The target is a CheY-like response regulator receiver domain from Alphaproteobacteria. Its site is a largely nonpolar patch of helices and adjoining loops, bordered by polar and acidic side chains, and the binder is a nanobody.

Target sequence: MAEEDAPLVLYVEDEPAVLELGVSALEEGGFRVASASTGAGAIRQLETPDAAFAALVTDIDLGDNSSGWEVARRARELFPDLPVVYVSGGSAHEWASRGVPGSVMLTKPFALAQLVVAVSNATLERPGPGG

Starting nanobody: QVQLVESGGGLVQAGGSLRLSCAASGIISFLLYMAWYRQDPGKQRALVARIMLGGWTAYDDSVKGRFTISRDNAKNTVHLQMNSLKPEDTAVYYCNAFDALEMRKYWGQGTQVTVSS

The two are predicted to dock like this:
């Protein structure tokens, strides 16, 4: 199976059941998924020298000293064009001031199809060869 | 509801080429990927190649460099250019598509590819 050629999404979520469902939905949609349960873990993956993510999906309220805001900010420092999808139960009012430019917010609760479509659309807007 | 219609299968000598085509029709909302699978007698279907809406492709190792998948998003059509064919490429090839809004996979009826030595 040659899945190494699929676009890789970094999915950051501290609740294991939610993470498993999102990972499964994205994998069903043809994405590869790297997961992190903490902001620090996500940042370590972003800082890996050969990191090549097609998109970041991050819950805002994470269970460590980091938040999804900080994960996304670091991601854009390292990869200025990386598409970002935030997932939030209650932080929509902060998105206008704290969200990275061009990011998308999914408000909980959301259908798994909404996640897959949001990630798909985000990866279509990423600059690539010829586009 | 999506219908997939395949064409282009047949008999070819080893070293030859075939081009498989598959057109999606019906109620199409968000075809995130289209793909080709193959099925050998007595085995489960296996992925040969997949192409996502954003242009990302994946290939089985046995076909890399010989097969090229492409899609025409305006026509909702996927193609598999099969070059340097070998007898072991003989199989029924199935078109597959995933609609992300429905979270549903669709399958074609299959087309036979036979490669003679």
């Amino acid at each position: 199976m040659a899945e190494e050629d699929a676009p890789l999404v970094l999915y950051v979520e501290d609740e294991p059941a939610v993470l498993e469902l999102g990972v499964s939905a994205l994998e069903e949609g043809g994405f590869r998924v790297a997961s992190a349960s903490t902001g620090a873990g996500a940042i370590r993956q972003l800082e890996t020298p050969d990191a090549a993510f097609a998109a970041l999906v991050t819950d805002i309220d994470l269970g460590d000293n980091s938040s999804g805001w900080e994960v996304a900010r670091r991601a854009r420092e390292l990869f200025p064009d990386l598409p970002v999808v935030y997932v939030s139960g209650g932080s929509a009012h902060e998105w206008a001031s704290r969200g990275v430019p061009g990011s998308v917010m999914l408000t909980k609760p959301f259908a798994l199809a909404q996640l897959v479509v949001a990630v798909s659309n985000a990866t279509l807007e990423r600059p690539g060869p010829g586009g | 509801q999506v219908q997939l219609v395949e064409s282009g299968g047949g008999l070819v000598q080893a070293g030859g080429s075939l081009r498989l085509s598959c057109a999606a029709s019906g109620i199409i909302s968000f075809l995130l990927y289209m793909a080709w699978y193959r099925q050998d007698p007595g085995k489960q279907r296996a992925l040969v190649a997949r192409i996502m809406l954003g242009g990302w492709t994946a290939y089985d190792d046995s076909v890399k460099g010989r097969f090229t998948i492409s899609r025409d998003n305006a026509k909702n059509t996927v193609h598999l250019q099969m070059n340097s064919l070998k007898p072991e490429d003989t199989a029924v090839y199935y078109c597959n598509a995933f609609d992300a809004l429905e979270m549903r996979k669709y399958w074609g009826q299959g087309t036979q590819v036979t490669v003679s030595s």

On the target, Glu28, Gly29, Gly30 and Phe31 run from a helix end into a loop, with Pro7 nearby, while another helix presents Ala113, Val116, Val117, Ser120, Asn121 and Leu124. All structures and outcomes described here are computed, and none is measured. Each round makes replacements in the parent, the best design so far.

In the first round, Y33S in CDR1 ranks worse than the starting design. The tyrosine lies against target Gly29 and Gly30, whereas serine only grazes Gly29. Glycines leave their backbone exposed, and serine is probably too small to cover it. CDR3 gains contacts, but binder Leu32 loses target Phe31 and binder Trp56 loses target Thr123.

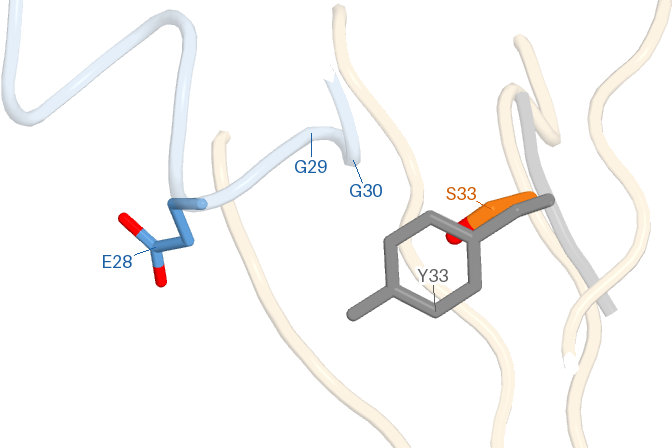
Y33S is shown with the old side chain gray, the new one orange, and target Glu28, Gly29 and Gly30 blue. The close-ups each come from a single predicted structure, whose polar contacts are dashed; only those that persist from model to model count as bonds in the text.

F30W+L32F+L53V, spanning CDR1 and CDR2, ranks far worse. In the parent, Phe30 rests on target Val117, Ser120 and Asn121, Leu32 on Gly29 and Phe31, and Leu53 on Leu124. The variant cannot be placed reliably on the target. Larger rings may crowd the site, but no single replacement can be blamed.

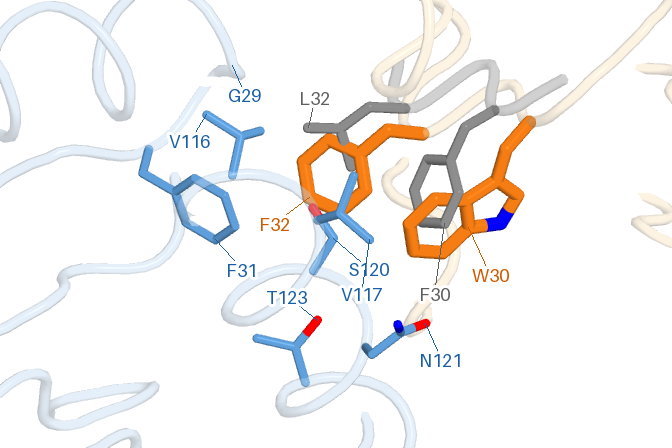
F30W+L32F is shown beside target Gly29, Phe31, Val117, Ser120 and Asn121.

F30V alone ranks worse. Valine keeps the contact with target Val117 but falls short of Ser120 and Asn121, and binder Leu32 trades target Gly29 and Phe31 for Val116 and Val117. This suggests that position 30 needs enough length to reach the polar part of the helix.

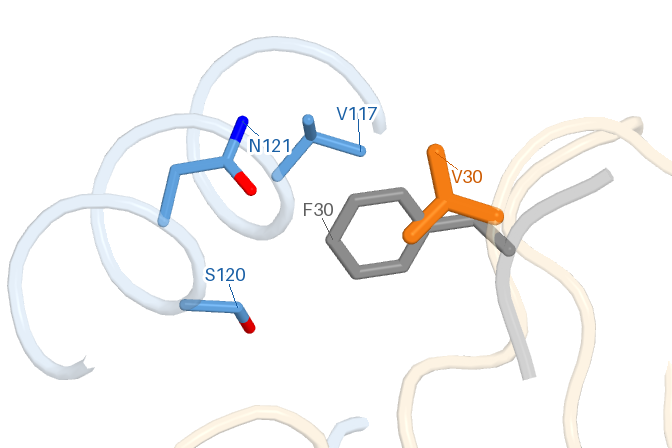
F30V is shown with target Val117, Ser120 and Asn121.

R50N+Y59Q+L101R also ranks worse. In CDR2, Arg50 hydrogen-bonds to the backbone of target Gly30, while the shorter asparagine merely brushes Glu3. Position 59 loses a faint contact with target Ala2, and in CDR3 Arg101 lies against target Val117 as leucine does. The lost hydrogen bond is a plausible cause, though this round does not isolate it.

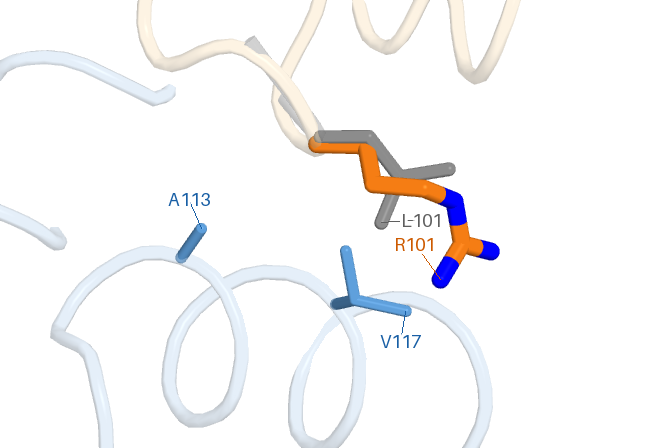
L101R is shown with target Ala113 and Val117.

With L101A, the design ranks better and becomes the parent. Alanine gives up leucine's packing against target Val117 and only skims Ala113 and Val117, while neighbouring binder Ala100 meets target Val116. A small side chain may let CDR3 settle more comfortably against the helix. However, the Ala100 contact also appears in designs that rank worse, so the contacts do not fully explain the gain.

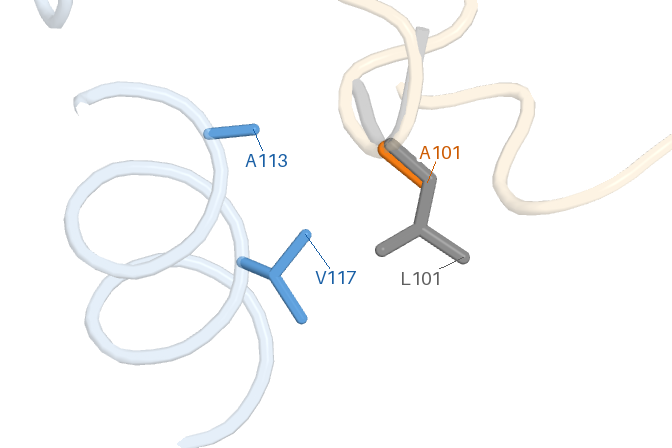
L101A is shown with target Ala113 and Val117.

F30R+Y33I+K105H ranks better than this new parent, and all three replacements are carried forward. Where phenylalanine offers only packing, Arg30 hydrogen-bonds to target Ser120 and Asn121, whose polar side chains suit a long, flexible donor. Ile33 still covers target Gly29, and His105, like the lysine before it, hardly meets Glu28. Elsewhere, binder Arg50 moves its backbone hydrogen bond from target Gly30 to Asp5, and binder Trp56 and Ala100 lose Pro127 and Val116, respectively. The new bonds at position 30 are an attractive explanation, but the gain belongs to the combination.

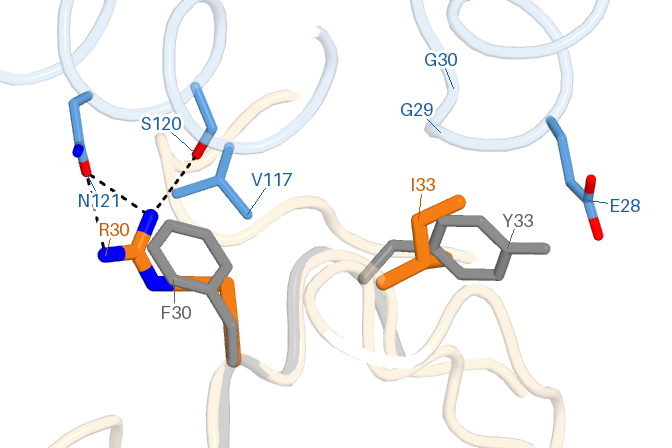
F30R+Y33I is shown with target Gly29, Gly30, Val117, Ser120 and Asn121.

The next round, R30N+I33V+A101L, ranks far worse. Asn30 loses the hydrogen bonds to target Ser120 and Asn121 and only grazes Val117, suggesting that polarity without reach is insufficient. Val33 stays on target Gly29. Leu101 regains target Val117, but it reverses an earlier improvement and may share the responsibility.

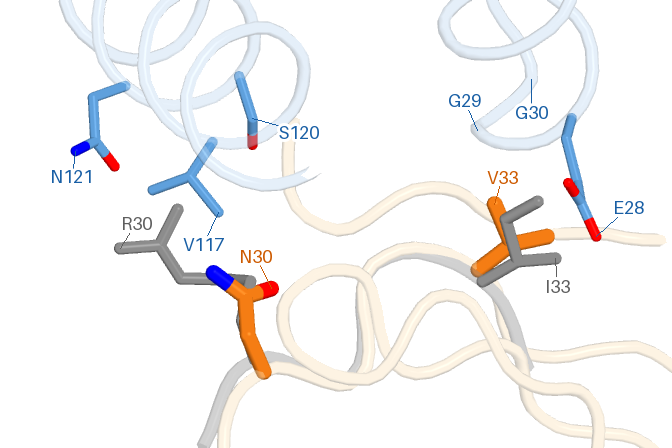
R30N+I33V is shown with target Gly29, Val117, Ser120 and Asn121.

G54P in CDR2 ranks far worse. The parent's glycine makes only glancing contact with target Leu124, yet the proline variant has no dependable binding pose. Glycine permits backbone angles that proline's ring forbids, so the cost may lie in the shape of the loop, which also carries Met52, Leu53 and Trp56.

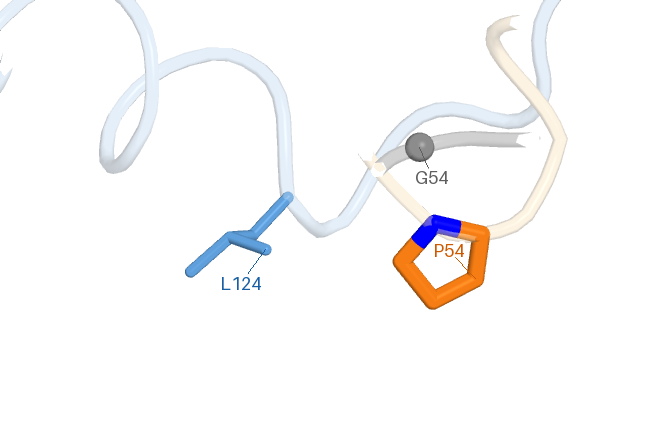
G54P is shown next to target Leu124.

R30K leaves the ranking essentially unchanged, and the parent keeps arginine. Lysine retains the hydrogen bond to target Asn121, loses the one to Ser120 and adds packing against Val117. Either long, basic side chain seems able to serve here, with a hydrocarbon stem delivering a donor to the helix.

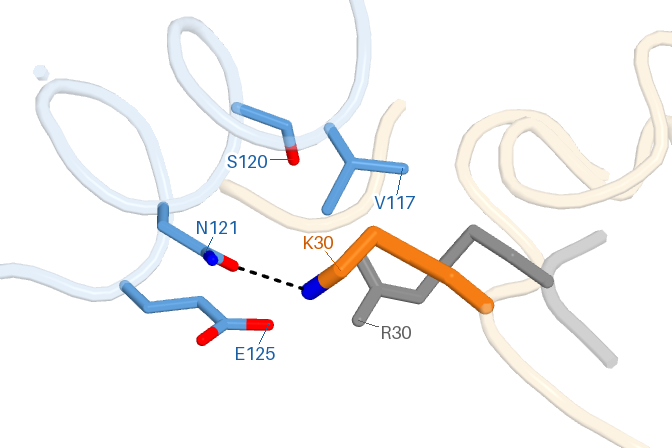
R30K is shown with target Val117, Ser120, Asn121 and Glu125.

L32I+A101Y+M103V ranks far worse. In the parent, Leu32 bridges target Gly29 and Ser120, Ala101 sits lightly by Ala113 and Val117, and Met103 lies across Ala25, Ala113 and Val116. No trustworthy complex emerges for comparison. Isoleucine and valine branch close to the backbone and may fit poorly, while tyrosine adds bulk where trimming has helped.

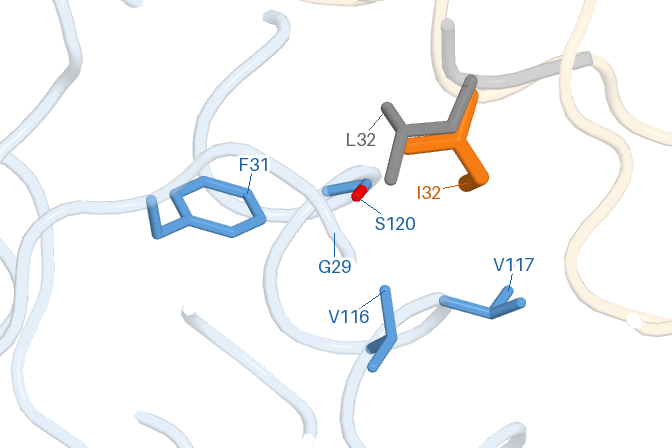
L32I is shown among target Gly29, Phe31, Val116, Val117 and Ser120.

A design carrying M52Y+W56M+M103L likewise ranks far worse. The parent's Met52 nestles against target Pro7, Gly30 and Phe31, and its Trp56 covers Asp5, Ala6 and Pro7. The variant's placement is uncertain. A rigid ring at 52, loss of the broad indole at 56 or a branched chain in Met103's place against the helices could each contribute.

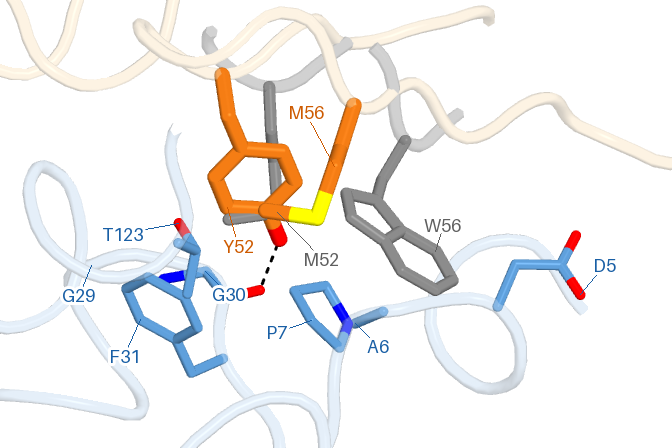
M52Y+W56M is shown with target Asp5, Ala6, Pro7, Gly30 and Phe31.

For M52R+F98Y+M103R, the ranking is again far worse, with no reliable pose. Both methionines occupy mostly nonpolar surfaces, where burying arginine's charge would probably be costly. Binder Phe98 lies against target Glu28 and Gly29, and the effect of adding a hydroxyl there cannot be separated from the other replacements.

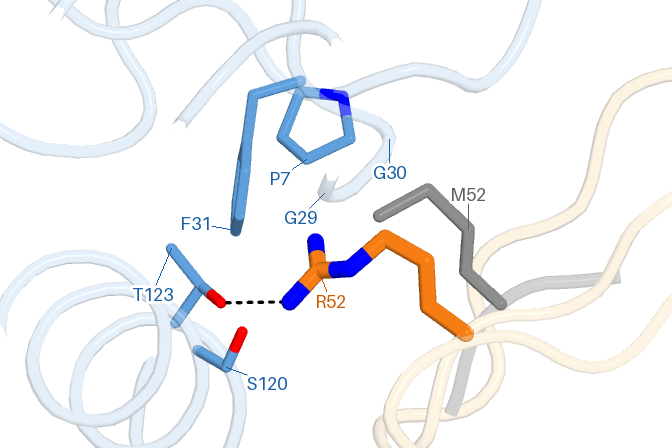
M52R is shown with target Pro7, Gly29, Gly30 and Phe31.

L32I+M52R+G54V ranks far worse than the parent. It alters the side chain spanning target Gly29 and Ser120, puts a charge where methionine meets Pro7 and Phe31, and restricts the CDR2 backbone near Leu124. Any of these could disturb the fit, but the modelled complex is too uncertain to say which.

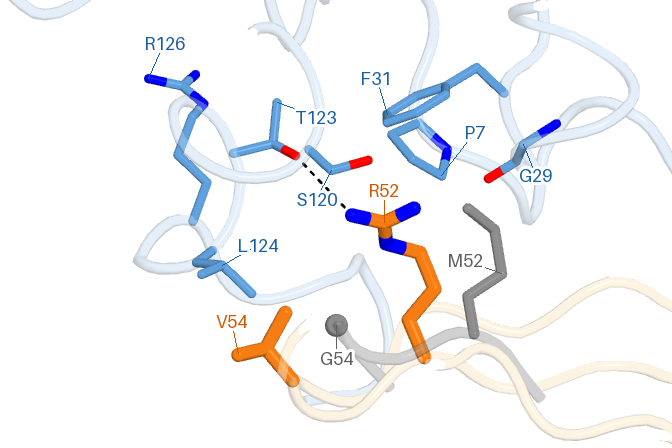
M52R+G54V is shown with target Pro7, Phe31, Thr123 and Leu124.

L32V+L53F+A58W ranks far worse as well. Valine shortens the side chain that reaches target Gly29 and Ser120, phenylalanine enlarges the one resting on Leu124, and tryptophan replaces an alanine that just meets Asp5. Lost packing and crowding are both possible, although there is no credible pose in which to check them.

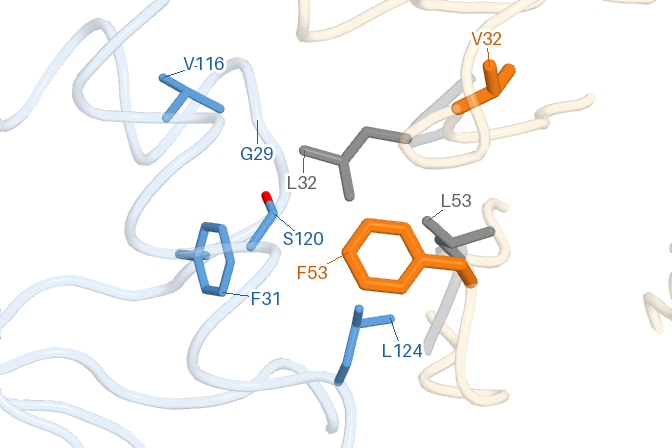
L32V+L53F is shown with target Gly29, Phe31, Ser120 and Leu124.

On its own, R50Q ranks far worse. Arginine's hydrogen bond to the backbone of target Asp5 disappears, glutamine finds no lasting contact, and the nanobody shifts on the target. Together with the earlier asparagine variant, this suggests that arginine's length, and perhaps its charge near the acidic N-terminal segment, helps orient the binder.

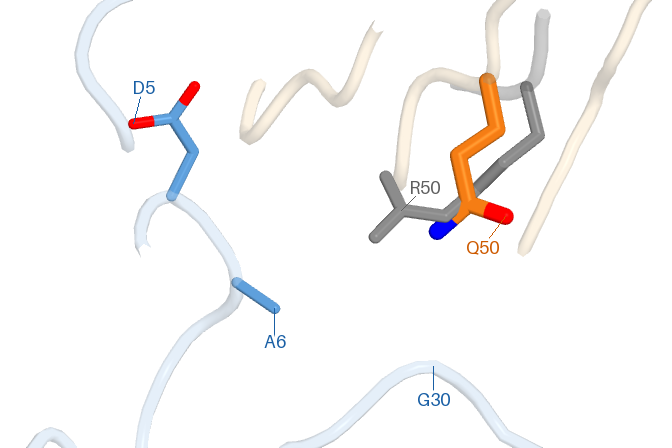
R50Q is shown with target Asp5, Ala6 and Gly30.

The best design overall carries F30R+Y33I+L101A+K105H. It ranks far better than the starting nanobody, and its interface is predicted with confidence.

Final nanobody: QVQLVESGGGLVQAGGSLRLSCAASGIISRLLIMAWYRQDPGKQRALVARIMLGGWTAYDDSVKGRFTISRDNAKNTVHLQMNSLKPEDTAVYYCNAFDAAEMRHYWGQGTQVTVSS

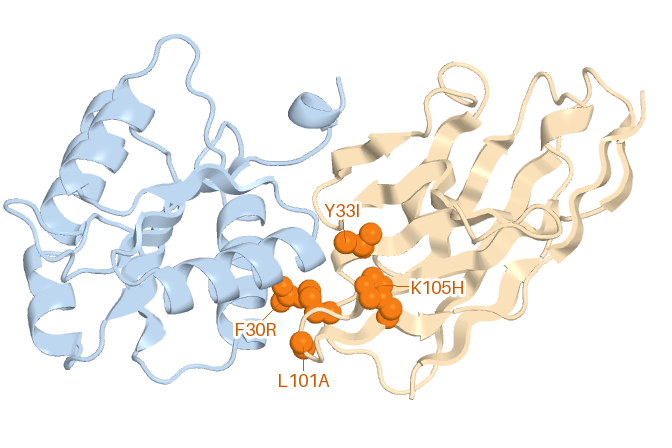
The final complex is shown with the target pale blue, the binder pale orange and the side chains that differ from the start as orange spheres.

Against this target, the predictions favor a nonpolar contact surface flanked by long hydrogen-bond donors. On the binder, these donors are arginine or lysine at position 30, reaching the helix around target Asn121, and arginine at 50, reaching the target backbone. Position 33 appears to need enough bulk to cover target Gly29, whereas alanine is preferred to leucine at 101.

The remaining modelled packing comes from binder Leu32 and Phe98 around target Gly29, Met52 and Trp56 around Pro7, Leu53 on Leu124, and Met103 on Ala25, Ala113 and Val116. These binder positions are varied only in combinations, so their individual tolerances are unknown, but every such combination ranks far worse. The predictions therefore favor keeping these aliphatic and aromatic side chains along with Gly54, and avoiding shortened side chains at 30 and 50, serine at 33, proline at 54, and combined changes that add bulk or charge to the nonpolar surface.